The target is an HtaA domain-containing protein from Actinomycetes.

Target sequence: MTENSNPTILSWSVKESLLQYVRALGEISYASGLVELGDELVWPLASDHHDADGVRIAEFSGAIHLRAHDGLLDIVIADPEVRVNETQGQLSVRTALDAPERVVIATLDGIESSASVLRAEVQVTAAGSAVFGANYPSGTRLSPLTIGSDRN

Starting minibinder: MRKTKSFIVEAGEVLPPEVERDLKRAIELLAAHAGMTPDQYMDMMYRKAEEFILHAVDVLDENGEEVGVFAIIRAKNGKIYYAVLLFLPEN

In silico complex, binder last:
Amino acid sequence: MTENSNPTILSWSVKESLLQYVRALGEISYASGLVELGDELVWPLASDHHDADGVRIAEFSGAIHLRAHDGLLDIVIADPEVRVNETQGQLSVRTALDAPERVVIATLDGIESSASVLRAEVQVTAAGSAVFGANYPSGTRLSPLTIGSDRN
Amino acid sequence: MRKTKSFIVEAGEVLPPEVERDLKRAIELLAAHAGMTPDQYMDMMYRKAEEFILHAVDVLDENGEEVGVFAIIRAKNGKIYYAVLLFLPEN
């Protein structure tokens, strides 16, 4: 048990305009510990370690389900995983609540790190474009992400 | 969280003036970013609606900042709808 009362979280809102669209014209549900705090989505940490090559692997729990237009828009994003070094990274998610497979939906760049906080810009991959129904071509920016404790 | 307004309208519907203004603004921004006239842009979007039941795009202002979302939807009955979300200015 740590004595630090500021646990590591992921702050990542997927894509702000998409969330606002679905809030207004559809419905959003949250699961598996994902919560909305203010303007941000907060995903609780599941594990956080470095592999043998020094790549940080941070896994988070949580799920968001976006639905609109009688199910024509129907997107699940769950259990994001960040794999990152000092300059680049990948974001993968599960795309259904019970699916074991992950999809690498985005690359990470513009990485800024301190002792307690990592921030990155997030850009959709070709596979991620398909998850969003091809509404966002590869390279589209998603919401930036921050991994850290509440001391940023 | 930014304040928003949104609406869904049927293509060709007679619209309240403020809804018509907002729809027109969204299309004008989309067309300008695509290097098209508004009529050219909407011709392209109708072709998208023949291929896809739902097609949504971000609306960007002159500076490239996201100001909304525009979607074209081809319903099962064959009718075409527009769905629009706009972020309202902060004061």

Every structure and every shift in binding here comes from prediction, not measurement.

## Round 1: Ala83Met

We begin on the binder's fourth strand, swapping Ala83, which rests against the target's Tyr21, for methionine. Predicted binding after Ala83Met is far worse than that of the starting design, which remains our template, the best design so far. The variant finds no reliable placement on the target, probably because a space suited to a methyl group cannot hold a long side chain.

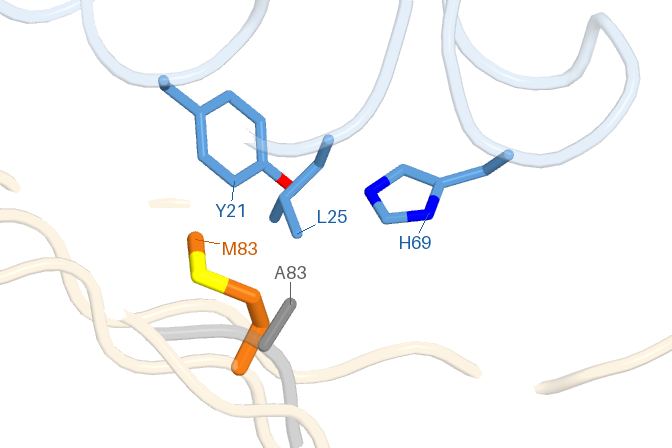
Ala83Met beside target Tyr21, Leu25 and His69, with the old side chain gray, the new one orange and target residues blue. Only one of the repeated predictions is pictured each time, with dashes for its possible hydrogen bonds; the text goes by what most predictions agree on, which may be fewer bonds.

## Round 2: Asp58Gly/Val69Gln

On the binder's second strand, Asp58 forms a salt bridge with target Lys15 and a hydrogen bond with target Ser17. Val69, one strand over, touches target Ser17 and Tyr21. The computed outcome of Asp58Gly/Val69Gln is a greatly destabilized complex, with no trustworthy bound arrangement. Glycine removes a charged partner and glutamine makes a nonpolar contact polar, so either could be responsible.

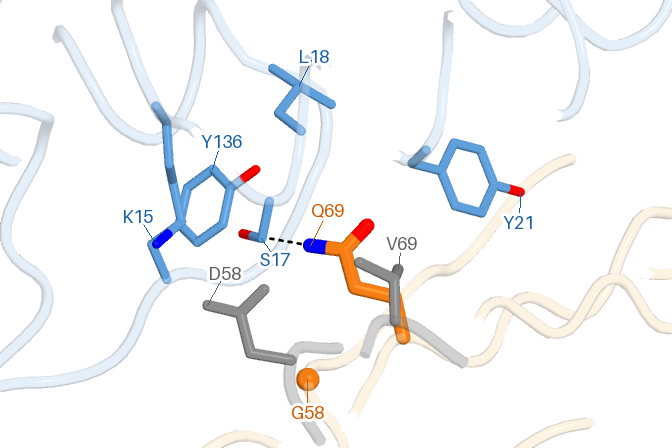
Asp58Gly/Val69Gln with target Lys15, Ser17, Leu18, Tyr21 and Tyr136.

## Round 3: Phe7Ile

Phe7, on the binder's first strand, only grazes target Leu25. Modelled binding strength for the Phe7Ile variant seems far lower than for the template. Ile7 has no lasting contact, and binder Leu54 loses its hold on target Leu72. The ring may help shape the binder itself, since its own contact hardly explains such a drop.

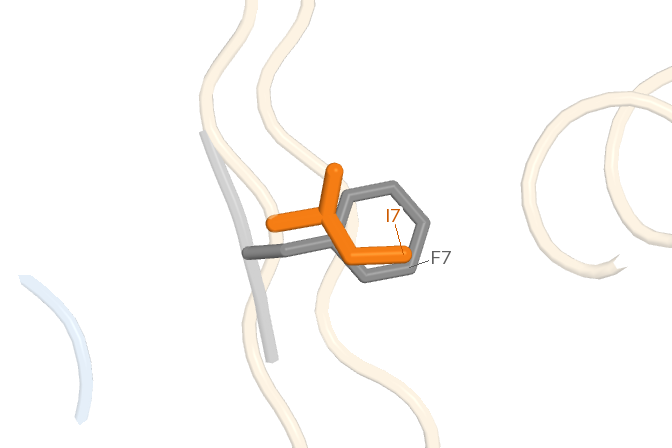
Phe7Ile, with no target residue near enough to draw.

## Round 4: Ile53Pro

Ile53 sits in the loop just before the binder's second strand and leans on target Leu72. With Ile53Pro applied, binding is expected to be greatly enhanced, and this variant becomes the template. Proline touches the same leucine, so no new partner explains the gain. Its ring restricts the backbone and may hold the loop in a shape that suits the target.

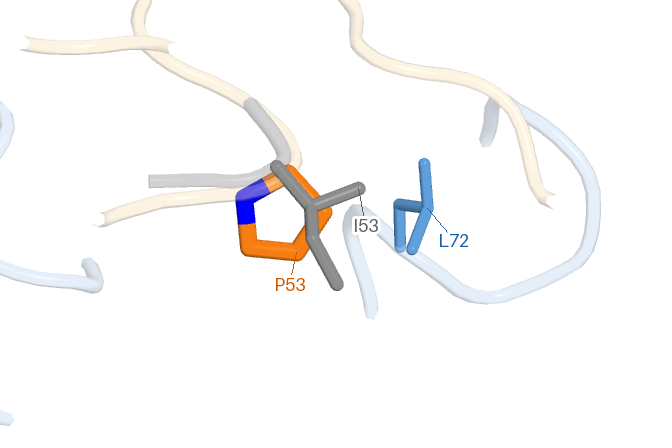
Ile53Pro beside target Leu72.

## Round 5: Met1His

In this template, the binder's first residue, Met1, just brushes target Asp39. The model says Met1His leaves the interface about as strong as before, so we keep methionine. His1 makes a backbone hydrogen bond to that aspartate, which apparently adds little at a chain end that may be mobile.

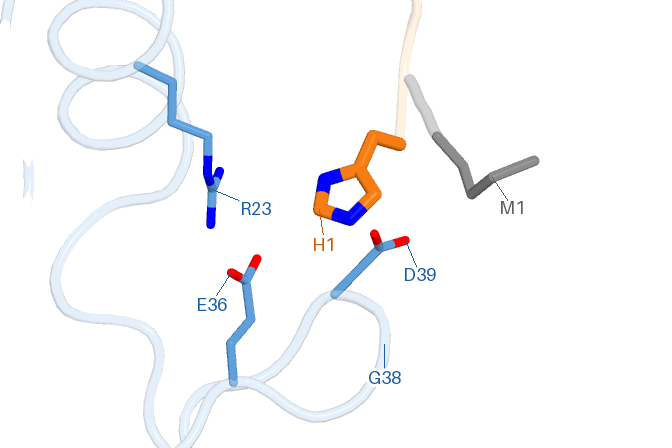
Met1His with target Arg23, Glu36, Gly38 and Asp39.

## Round 6: Thr4Gln

Thr4, on the binder's first strand, lightly touches target Gln20. Predicted binding after Thr4Gln is worse than that of the template. Glutamine reaches target Ala24 as well as Gln20, but both contacts are faint. Threonine's branched side chain favors strands, and losing that support may cost more than the reach gains.

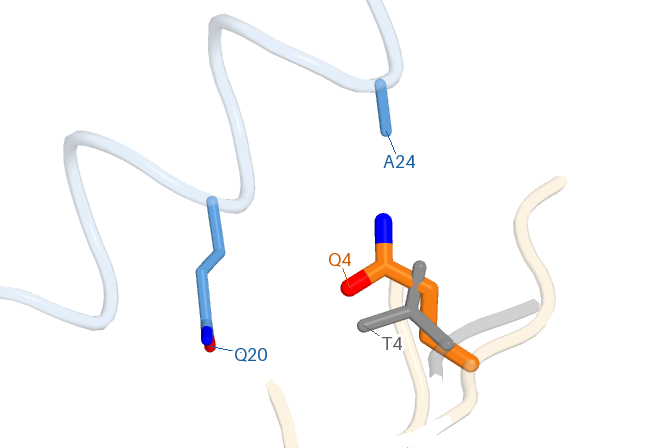
Thr4Gln near target Gln20 and Ala24.

## Round 7: Gly12Asp

Gly12 lies in a binder loop with no regular partner on the target. In the prediction, Gly12Asp leaves the stability of the complex essentially unchanged, and we don't carry it forward. Aspartate finds no partner either, so its charge is probably too distant to matter.

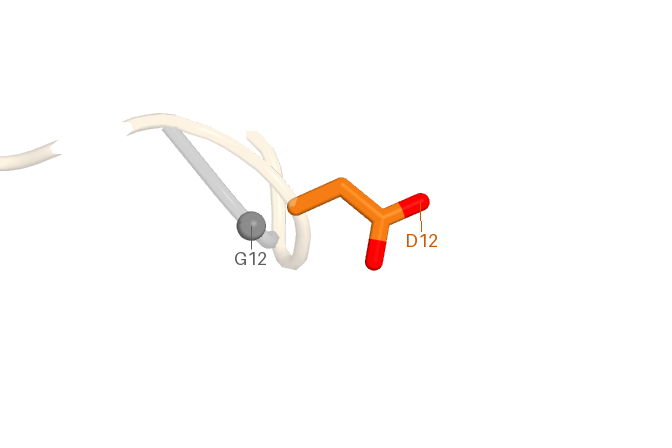
Gly12Asp, with no target residue within drawing range.

## Round 8: Leu54Arg/Glu66Gln

Leu54, on the binder's second strand, nestles against target His69, Leu72 and Leu73, while the binder's loop residue Glu66 forms a salt bridge with target Lys15. Computed binding strength for Leu54Arg/Glu66Gln seems far lower than for the template, and no convincing complex emerges. Pushing a charge into a largely hydrophobic patch is a plausible cause, though this round cannot separate the swaps.

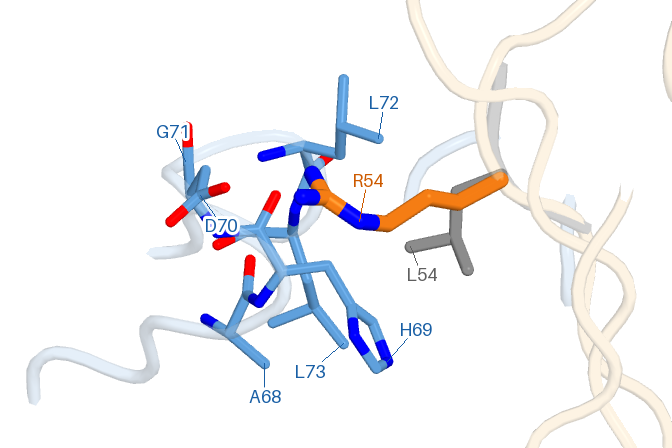
Leu54Arg, with the variant laid onto the earlier design's pose, beside target residues including His69, Leu72 and Leu73.

## Round 9: Glu66Asn

Now binder Glu66, the partner of target Lys15, changes alone. With Glu66Asn applied, predicted binding is roughly maintained, and the template stays. Asparagine gives up the salt bridge and merely skims target Ser17, so that bridge looks dispensable. This casts suspicion on Leu54Arg in the previous round, although asparagine and glutamine need not behave alike.

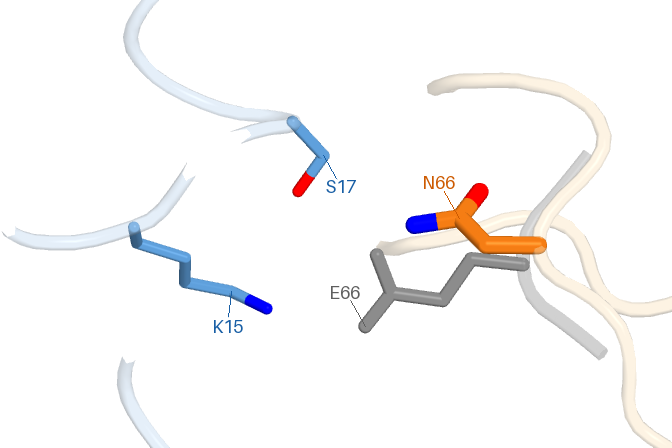
Glu66Asn with target Lys15 and Ser17.

## Round 10: Lys76Gly

Lys76, in a binder loop, has no persistent contact with the target. The model says Lys76Gly leaves the interface intact, and we retain lysine. Glycine makes no lasting contact either, which suggests this side chain contributes little.

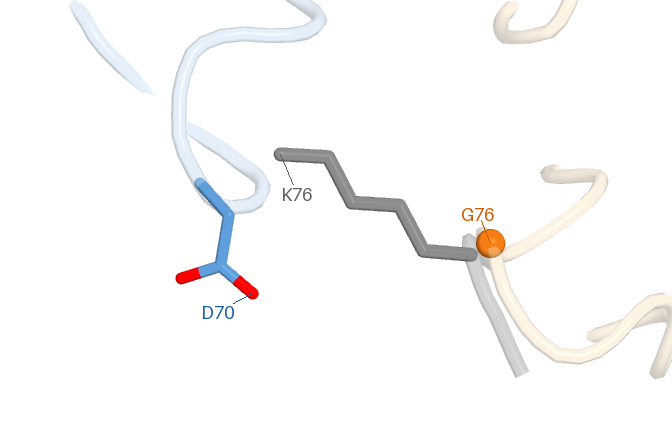
Lys76Gly near target Asp70.

## Round 11: Leu85Tyr

Back on the binder's fourth strand, Leu85 lies against Gln20 and Tyr21 of a target helix. Binding after Leu85Tyr is predicted to be far worse than that of the template. Tyrosine keeps both partners and adds target Ala24, but binder Ala71 loses target Tyr21, and binder Phe87 loses target Ser17. The larger ring probably props the sheet away from the helix.

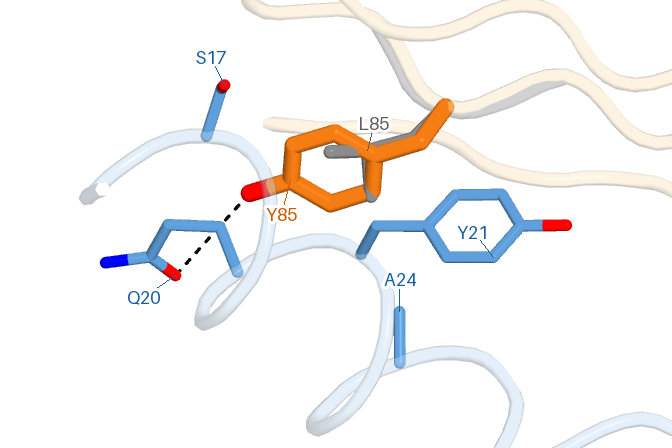
Leu85Tyr with target Ser17, Gln20, Tyr21 and Ala24.

## Round 12: Arg2Tyr/Ala56Ser

Near the binder's N-terminus, Arg2 forms a salt bridge with target Glu16. On the second strand, Ala56 hydrogen-bonds through its backbone to target Asn135. The modelled outcome of Arg2Tyr/Ala56Ser is a less stable complex. Tyr2 has no consistent partner, while Ser56 preserves the backbone bond. Tyrosine may fit poorly, or serine's hydroxyl may be costly to bury; we can't tell which.

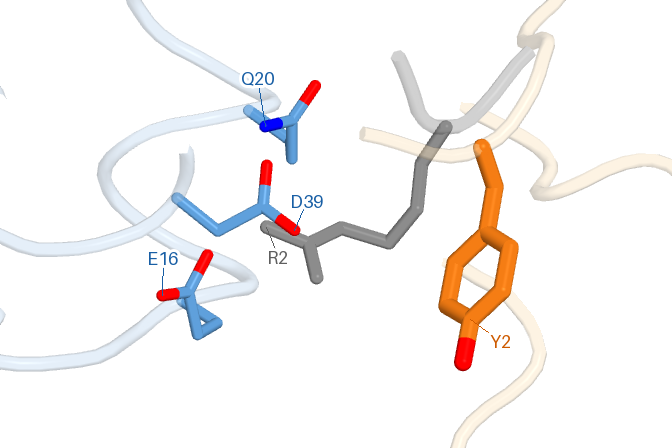
Arg2Tyr with target Glu16, Gln20 and Asp39.

## Round 13: Arg2His

Here we swap only binder Arg2, the partner of target Glu16. Predicted binding strength for Arg2His seems level with the template, which we keep. Histidine drops the salt bridge and grazes target Gln20, while binder Met1 settles against target Asp39. The bridge appears expendable, hinting that the previous loss comes from serine or from tyrosine itself.

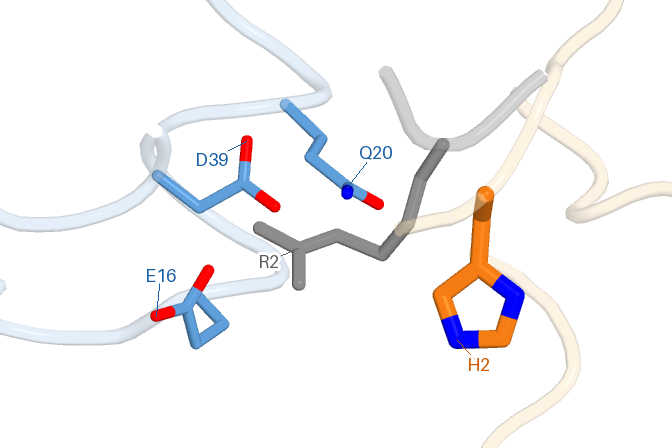
Arg2His with target Glu16, Gln20 and Asp39.

## Round 14: Leu54Val

We return to binder Leu54 and its patch of target His69, Leu72 and Leu73. With Leu54Val applied, binding is expected to hold about steady, and leucine stays. Valine keeps all three partners, and binder Lys76 now meets target Leu72. Hydrophobic character seems to matter more here than exact size.

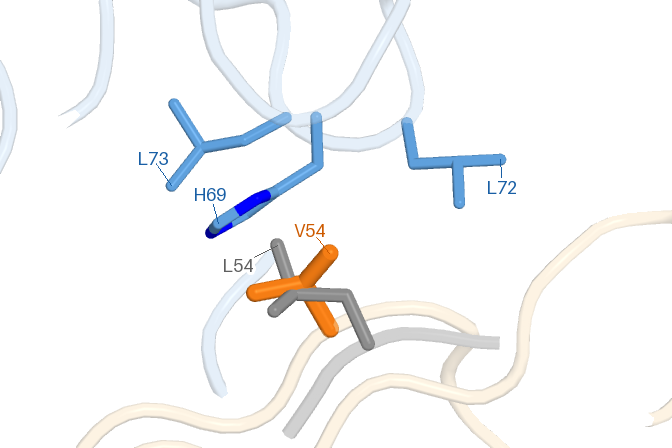
Leu54Val against target His69, Leu72 and Leu73.

## Round 15: Phe52Arg

Phe52, beside the binder's loop proline, has no sustained contact with the target. The model says Phe52Arg strengthens the interface, so it joins Ile53Pro in the template. Arginine hydrogen-bonds to the backbone of target Gly133. Its length and donor groups likely let it reach a loop carbonyl that phenylalanine cannot engage.

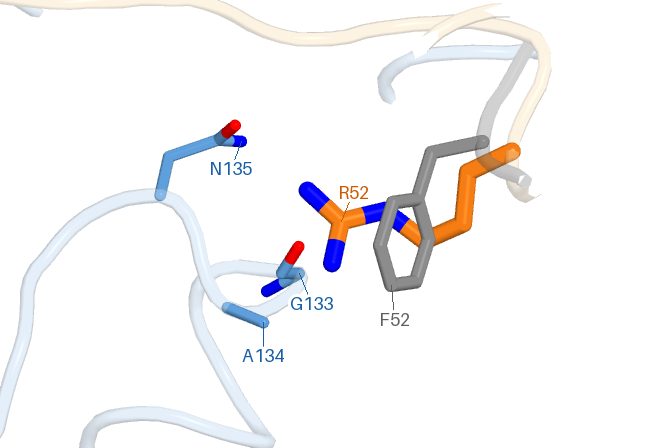
Phe52Arg with target Gly133, Ala134 and Asn135.

## Round 16: Ile8Leu

Ile8, on the binder's first strand, rests on target Leu25. Computed binding after Ile8Leu is on par with that of the template, so isoleucine remains. Leucine lightly touches target Leu25 and His69, perhaps trading a firmer contact for a wider, looser fit.

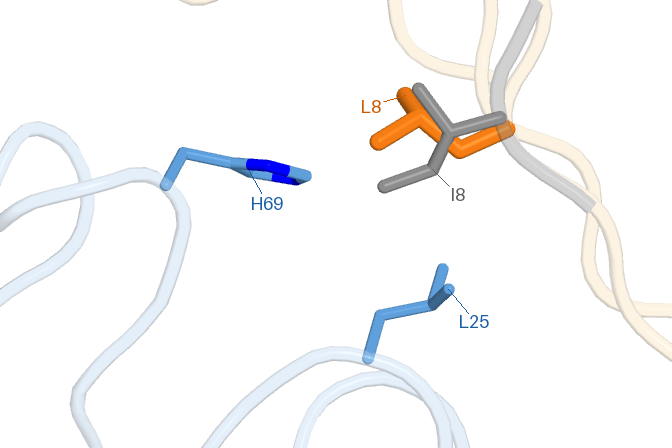
Ile8Leu near target Leu25 and His69.

## Round 17: Met1His/Ala56Ile

In the current template, binder Met1 lies against target Gln20 and Arg23 and makes a backbone hydrogen bond to target Asp39. Binder Ala56 offers only its backbone bond to target Asn135. The predicted outcome of Met1His/Ala56Ile is a more stable complex, and both swaps enter the template.

His1 keeps target Arg23 and the Asp39 bond, presses against that aspartate, and hydrogen-bonds to target Glu36 and the backbone of Gly38. Ile56 keeps its backbone bond and adds packing with target Tyr21, Leu73 and Asn135. Elsewhere, binder Arg52 now touches target Ala134 and bonds to its backbone, while binder Arg2 loses a backbone bond to target Gln20. Met1His alone is neutral on an earlier template, so isoleucine filling a hydrophobic gap is a tempting explanation, but no variant isolates it.

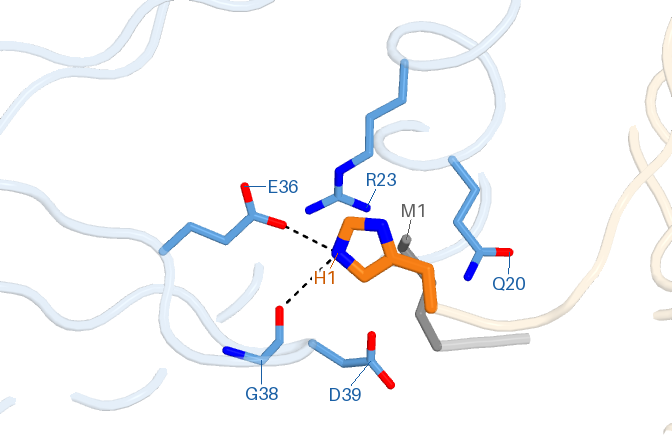
Met1His with target Gln20, Arg23, Glu36, Gly38 and Asp39.

## What the target wants

The best design overall carries Met1His/Phe52Arg/Ile53Pro/Ala56Ile. It is predicted to bind far better than the start, with a confidently modelled interface.

Final sequence: HRKTKSFIVEAGEVLPPEVERDLKRAIELLAAHAGMTPDQYMDMMYRKAEERPLHIVDVLDENGEEVGVFAIIRAKNGKIYYAVLLFLPEN

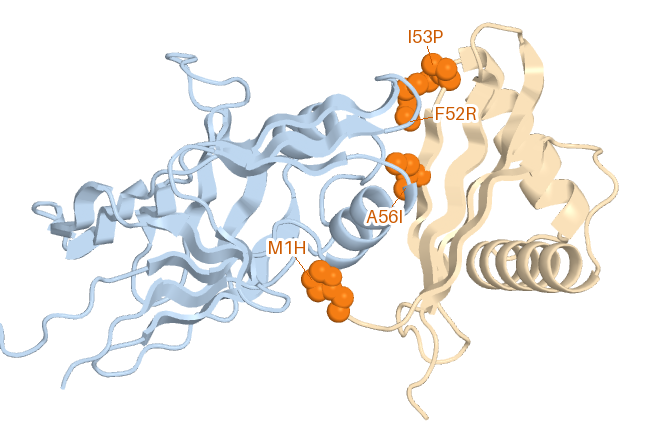
The whole final complex, with the target pale blue, the binder pale orange and side chains that differ from the start as orange spheres.

The predictions favor a closely fitting, mostly nonpolar sheet against the target helix around Tyr21. The binder supplies small alanines at 71 and 83, with larger hydrophobic residues at 56, 69, 85 and 87. Its Ser6 and Ile8 cover target Leu25. The target's His69, Leu72 and Leu73 patch suits leucine or valine at binder position 54, flanked by Pro53 and Ile73.

Around that core, the favored design has binder Arg52 bonding to the target's Gly133 to Asn135 loop, Asp58 pairing with target Lys15 and Ser17, and His1 meeting target Glu36 and Asp39. The salt bridges from binder positions 2 and 66 each look optional.

The predictions disfavor extra bulk at binder positions 83 and 85, as well as Phe7Ile and Thr4Gln on the first strand. On the less direct evidence of paired swaps, they also caution against a charge at 54, polar side chains at 56 or 69, and removing Asp58.